Scientist: The target is a DUF3791 domain-containing protein from Bacillota, possibly just one domain of it, and the binder is a nanobody.

Target: MDKMMCESKELEFAIFCIENIASRLHVDAQKVYVTLSEQTNILKDYIIPEYEVLHTQSKDYIVDDIIDVMHERGVKL

Starting design: EVQLVESGGRLVRTGGSLRLSCAASGRDLSTTAIGWFRQAPGKEREVVAAIRWSSGRTWHADFVKGRFTISRDNAKNTVYLQMNSLKPEDTAVYYCAAGLDVFRESAQSYWGQGTQVTVSS

Predicted structure:
Amino acid sequence: MDKMMCESKELEFAIFCIENIASRLHVDAQKVYVTLSEQTNILKDYIIPEYEVLHTQSKDYIVDDIIDVMHERGVKL
Amino acid sequence: EVQLVESGGRLVRTGGSLRLSCAASGRDLSTTAIGWFRQAPGKEREVVAAIRWSSGRTWHADFVKGRFTISRDNAKNTVYLQMNSLKPEDTAVYYCAAGLDVFRESAQSYWGQGTQVTVSS
Repeated sequence: MDKMMCESKELEFAIFCIENIASRLHVDAQKVYVTLSEQTNILKDYIIPEYEVLHTQSKDYIVDDIIDVMHERGVKL
Repeated sequence: EVQLVESGGRLVRTGGSLRLSCAASGRDLSTTAIGWFRQAPGKEREVVAAIRWSSGRTWHADFVKGRFTISRDNAKNTVYLQMNSLKPEDTAVYYCAAGLDVFRESAQSYWGQGTQVTVSS
């Protein structure tokens, strides 16, 4: 069992986003992570910086919004 | 390049309604989001509402939920802010802005000139 080292609220939020996108799209969470952090910079440039706005929204809103950003930046899972 | 022109700001009474318009011109907006910001005297500019042009997905700040509604008219390249149940604390200059990330002021690429909204008691 991995111990999660939560150093910031933004990191916890990033994990939440990845897990819920993976669940919505029926893909492995690692594939979502690679898409958001390696194929694009959505994790570092959008999800983390926009924590204060996004984290107050519903799960479905957050997932839908990040999927919109993925499509705007030319990626699709 | 995008040009943004706000209109519709005026003096209204507490409890009144007002619709602001943000006309966008220049290039295709399909890969951008448009947001409304406001700045009261002596305060930092704050995001009020935003809409993604590609999907029409909207966001509203908690302090305006249930009172303000952002919308768009694709045929006119125009974004609206319908403001209902106005309060004196809504008095501010309202700006529209466009960018890939419309929630943070520093991430905006284009700004309109602003339109003054004044809510009297």

How does this design sit?

Colleague: It lies against a mostly helical, acidic surface. Numbering runs sequentially along each chain, without an antibody scheme. From the binder's CDR2 loop, Arg52 forms salt bridges with target Asp65 and Glu72, and Arg57 with target Asp64 and Asp68. From CDR3, Asp101, Phe103 and Arg104 gather around target Glu50.

All structures and effects on binding here are computed predictions, not measurements. Each step is compared with the reference, the best design so far.

Scientist: Should I prioritize Arg57→Tyr + Asp101→Lys? Besides its salt bridges, Arg57 lies against target Tyr61, while Asp101 touches target Tyr46 and Glu50.

Colleague: No, predicted binding falls sharply, and the variant has no reliable placement on the target. Losing the arginine's salt bridges is a plausible cause, but the two substitutions can't be separated.

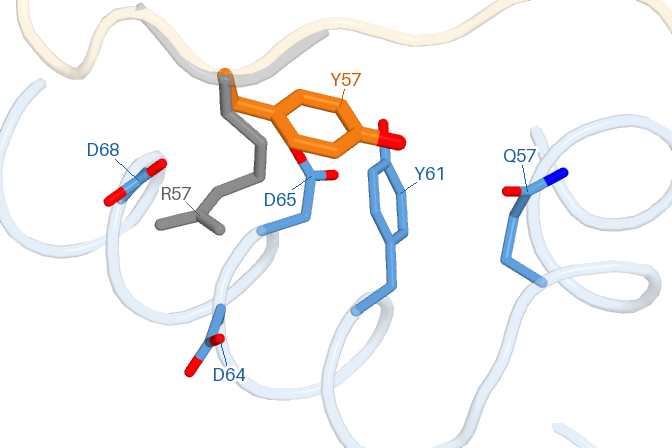
Arg57→Tyr overlaid on the reference pose, with the old side chain gray, the new one orange, and target residues including Tyr61, Asp64 and Asp68 blue. The close-ups each come from a single predicted structure, whose polar contacts are dashed; the text goes by what most predictions agree on, which may be fewer bonds.

Scientist: Does Asp101→Ser, removing the acid beside target Glu50, leave binding better or worse?

Colleague: Better, by prediction, and this becomes the reference. Ser101 hydrogen-bonds to Glu50, and binder Leu100 gains contact with target Arg73. The likely benefit is that two repelling negative charges give way to a hydroxyl paired with a carboxylate.

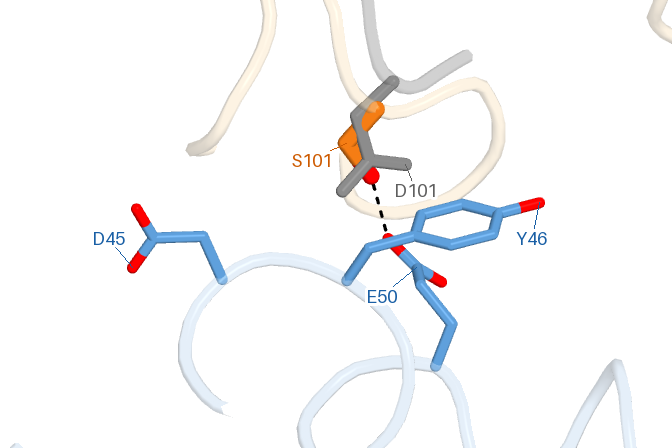
Asp101→Ser beside target Asp45, Tyr46 and Glu50.

Scientist: How does Ser30→Gly + Arg57→Asp change things? Ser30, in CDR1, only grazes target Glu72, while Arg57 still pairs with target Asp68.

Colleague: It severely erodes predicted binding, leaving no trustworthy pose. An aspartate facing target Asp64, Asp65 and Asp68 would probably be repelled, though the glycine may contribute too.

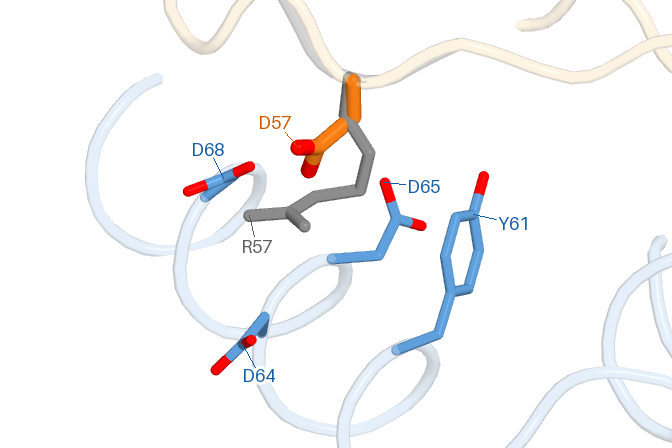
Arg57→Asp overlaid on the reference pose, near target Tyr61, Asp64, Asp65 and Asp68.

Scientist: Binder Ser55, in CDR2, hydrogen-bonds to target Asp68. So if I introduce Ser55→Asn, does binding go down?

Colleague: Yes, it is predicted to drop steeply, and the docking becomes uncertain. Asparagine can also donate hydrogen bonds, but its larger amide may not fit where the short hydroxyl does.

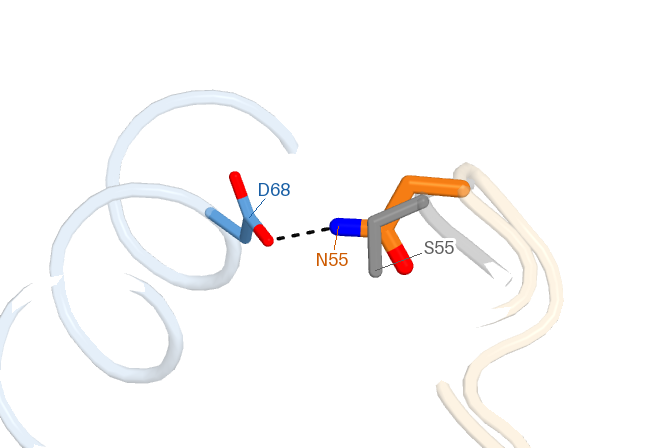
Ser55→Asn beside target Asp68.

Scientist: Would Ser54→Arg + Ser101→Asn make the binder better? These serines hydrogen-bond to target Glu72 and Glu50, respectively.

Colleague: Probably not; modelled binding looks about unchanged, so the reference stays. Arg54 touches Glu72 without the hydrogen bond. Asn101 bonds to the backbone of target Asp45 instead, and rests against Tyr46 and Glu50. Binder Ser55 and Trp59 add packing with target Asp68 and Tyr61. Both substitutions may be tolerated, or their effects may cancel.

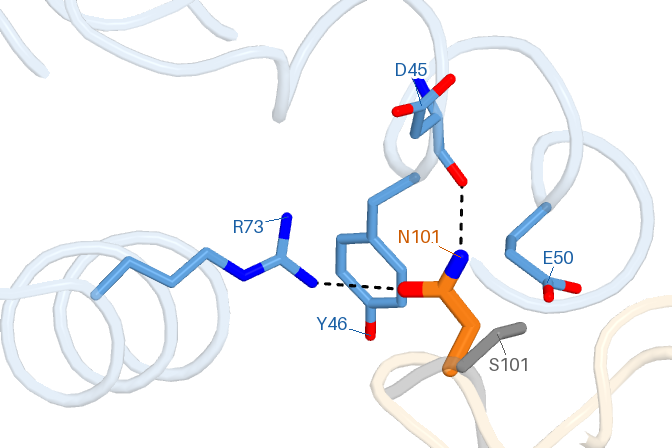
Ser101→Asn among target Asp45, Tyr46, Glu50 and Arg73.

Scientist: Gain, loss or no change from Arg52→Tyr + Phe103→His? Arg52 has its two salt bridges and a hydrogen bond to target Tyr46, and Phe103 sits against target Glu50, Val53 and Leu54.

Colleague: A large predicted loss, with no dependable structure to inspect. Tyrosine lacks the positive charge, and histidine is a more polar partner for valine and leucine, so either could be responsible.

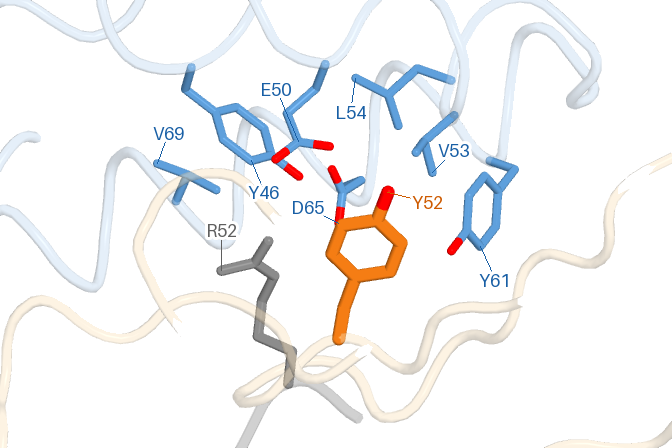
Arg52→Tyr with target residues including Tyr46, Asp65 and Val69.

Scientist: Is Arg52→Asn + Arg57→Asp worth prioritizing? Between them, these arginines pair with target Asp65, Asp68 and Glu72.

Colleague: No, deprioritize it; expected binding falls a long way, and no clear pose emerges. The binder gives up two positive charges and adds a negative one opposite an acidic helix, which probably turns attraction into repulsion.

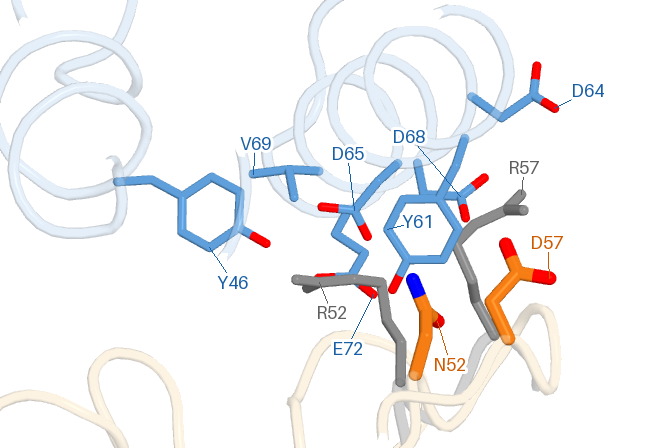
Arg52→Asn + Arg57→Asp overlaid on the reference pose, near target Asp64, Asp65, Asp68 and Glu72.

Scientist: Binder Thr31, in CDR1, just brushes target Glu72, and Phe103 covers target Val53 and Leu54. Is Thr31→Arg + Phe103→Pro better or worse than the reference?

Colleague: Worse in the prediction, and its placement is uncertain. Proline removes the aromatic ring and constrains the backbone, which could disturb CDR3, but I can't rule out a cost from Arg31.

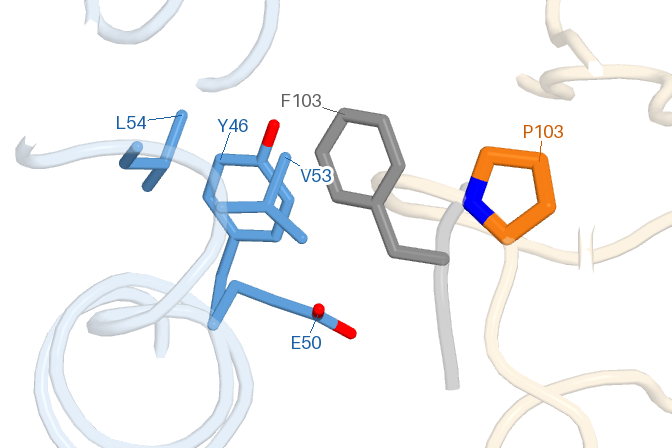
Phe103→Pro overlaid on the reference pose, near target Tyr46, Glu50, Val53 and Leu54.

Scientist: Briefly, what does Ser101→Trp + Arg104→His do? Both old residues hold target Glu50, by a hydrogen bond and a salt bridge respectively, and Arg104 also touches target Pro49.

Colleague: It greatly weakens computed binding, and the complex has no convincing arrangement. Tryptophan may crowd the site, while histidine, shorter and mostly neutral, is unlikely to preserve the salt bridge.

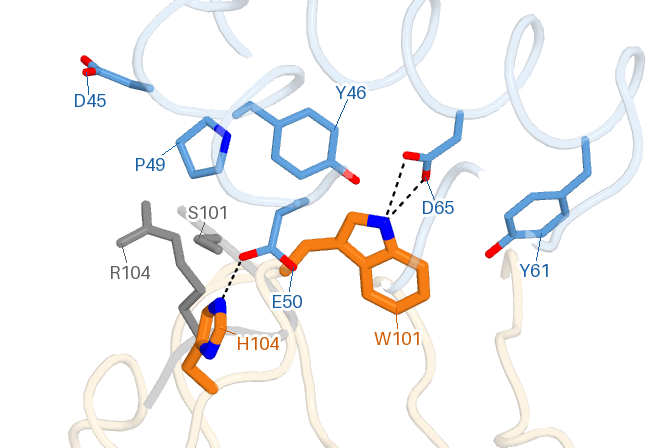
Ser101→Trp + Arg104→His with target residues including Tyr46, Pro49 and Glu50.

Scientist: In CDR2, Thr58 now only skims target Tyr61, and Trp59 leans on target Val53. If I introduce Thr58→Ile + Trp59→Val, does binding go down?

Colleague: Yes, the predicted drop is large, and the new contacts can't be read reliably. Valine may be too small to replace the broad tryptophan ring, although the isoleucine could also matter.

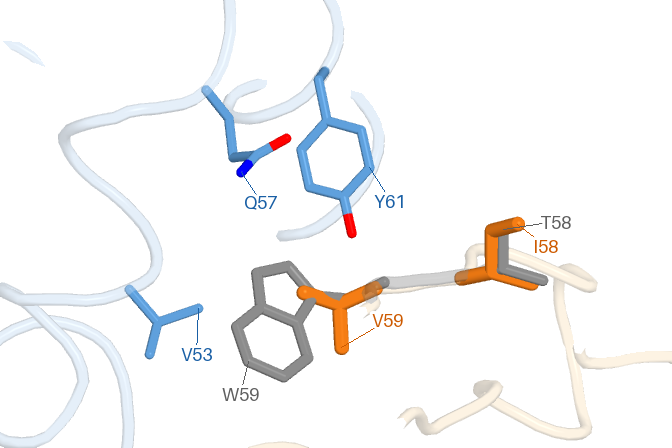
Thr58→Ile + Trp59→Val overlaid on the reference pose, near target Val53, Gln57 and Tyr61.

Scientist: Would Thr32→Leu help? That CDR1 threonine has no consistent contact with the target.

Colleague: Probably not; predicted binding looks much the same, and the reference stays. Leucine makes no lasting contact either, which may be why it matters little.

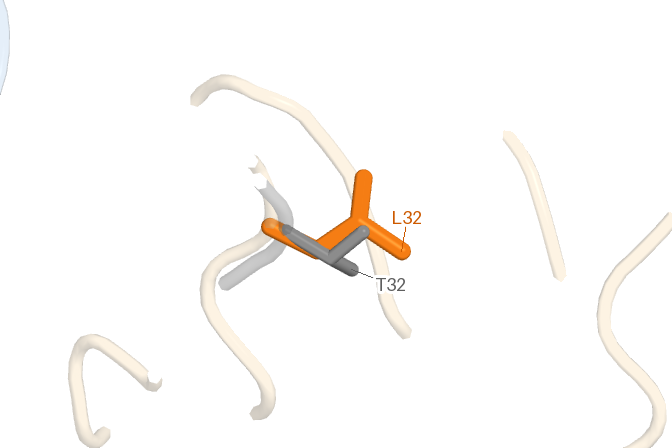
Thr32→Leu, with no target residue close enough to draw.

Scientist: Ile34, also in CDR1, likewise stays off the target. Gain, loss or no change from Ile34→Leu?

Colleague: Essentially no predicted change, so it isn't carried forward. Leu34 also stays off the target, and the contact between binder Leu100 and target Arg73 disappears, apparently at little cost.

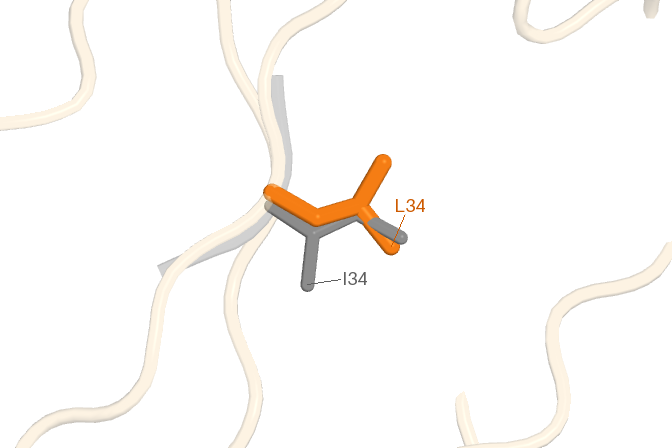
Ile34→Leu, with no target residue within drawing range.

Scientist: Should I prioritize Thr32→Leu + Leu100→Arg? Thr32 has no regular target partner, and Leu100, in CDR3, rests against target Arg73.

Colleague: Yes, predicted binding rises, and both substitutions enter the reference. Leu32 still makes no stable contact and changes little alone, which points to Arg100. It lies against Arg73 despite their like charges, while binder Arg57 loses its packing with target Asp65. Those contacts don't explain the gain, though extra positive charge may suit this acidic surface overall.

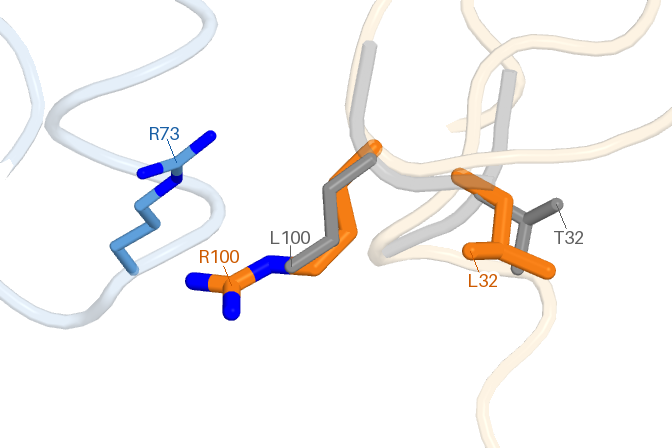
Thr32→Leu + Leu100→Arg with target Arg73.

Scientist: Better or worse with Arg52→Ser? The arginine still bonds to target Tyr46, Asp65 and Glu72, and touches Asp68.

Colleague: Far worse by prediction, with no well-defined pose. This step isolates position 52, and suggests that a short, neutral side chain can't replace the reach and charge linking those target residues.

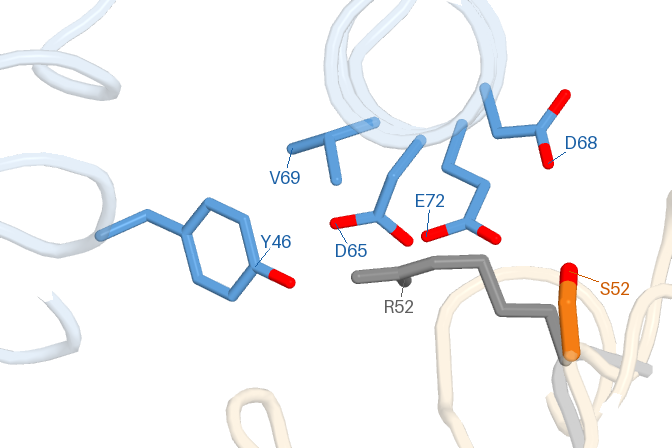
Arg52→Ser overlaid on the reference pose, near target Tyr46, Asp65, Asp68 and Glu72.

Scientist: How does Ser55→Gly change binding, given the serine's hydrogen bond to target Asp68?

Colleague: It cuts modelled binding heavily. Gly55 makes no persistent contact, and binder Ser54 loses its packing against target Glu72, although Arg57 regains target Asp65. Taken with the asparagine result, this suggests the site needs both serine's small size and its hydroxyl.

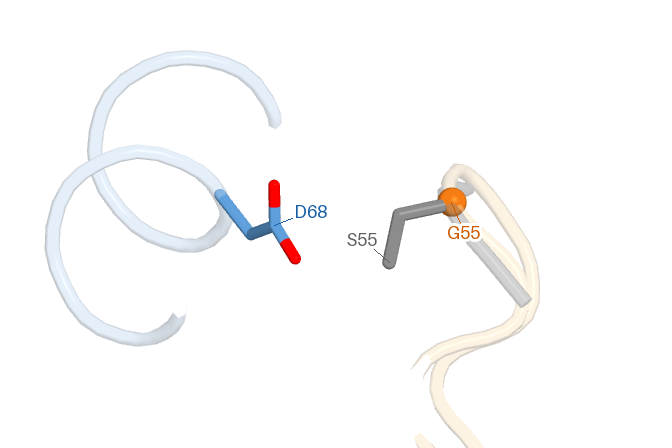
Ser55→Gly beside target Asp68.

Scientist: Gln108, in CDR3, has no stable hold on the target. If I introduce Gln108→Val, does binding go down?

Colleague: No, it is predicted to go up, and this becomes the reference. Val108 doesn't engage the target either, but binder Arg57 recovers its packing against target Asp65, and Thr58 regains a backbone hydrogen bond to target Tyr61. An indirect effect on loop shape is possible, but the contacts don't establish a cause.

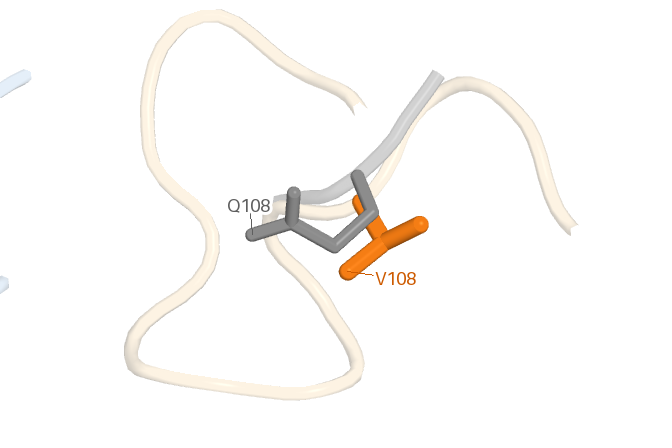
Gln108→Val, with no target residue near enough to show.

Scientist: Which design comes out best overall?

Colleague: The one carrying Thr32→Leu + Leu100→Arg + Asp101→Ser + Gln108→Val. It is predicted to bind far better than the start, with a confidently modelled interface in which binder Arg100 also forms a salt bridge with target Asp45.

Final design: EVQLVESGGRLVRTGGSLRLSCAASGRDLSTLAIGWFRQAPGKEREVVAAIRWSSGRTWHADFVKGRFTISRDNAKNTVYLQMNSLKPEDTAVYYCAAGRSVFRESAVSYWGQGTQVTVSS

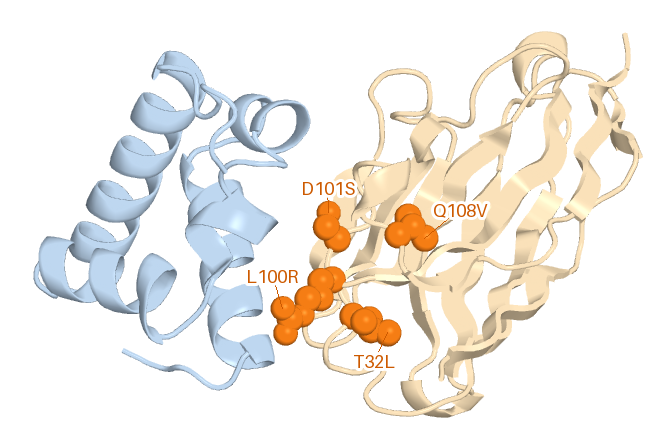
The whole final complex, with the target pale blue, the binder pale orange, and side chains that differ from the start as orange spheres.

Scientist: So what does this target want from a binder?

Colleague: The predictions favor positive charges and compact hydrogen-bond donors facing its acids. The clearest cases are binder Arg52, spanning target Tyr46, Asp65 and Glu72, and binder Ser55, bonding to target Asp68. Opposite target Glu50, position 101 favors a small, neutral, polar residue such as serine, with asparagine possibly tolerated. Arginine at 100 and valine at 108 also appear helpful, for less certain reasons.

They also favor keeping binder Arg57 against target Asp64 and Asp68, Arg104 against target Glu50, and the aromatic Trp59 and Phe103 around target Val53, though that evidence comes only from combined substitutions. They argue against placing acids opposite the target's acids, removing those arginines or rings, and either enlarging or deleting the side chain of binder Ser55.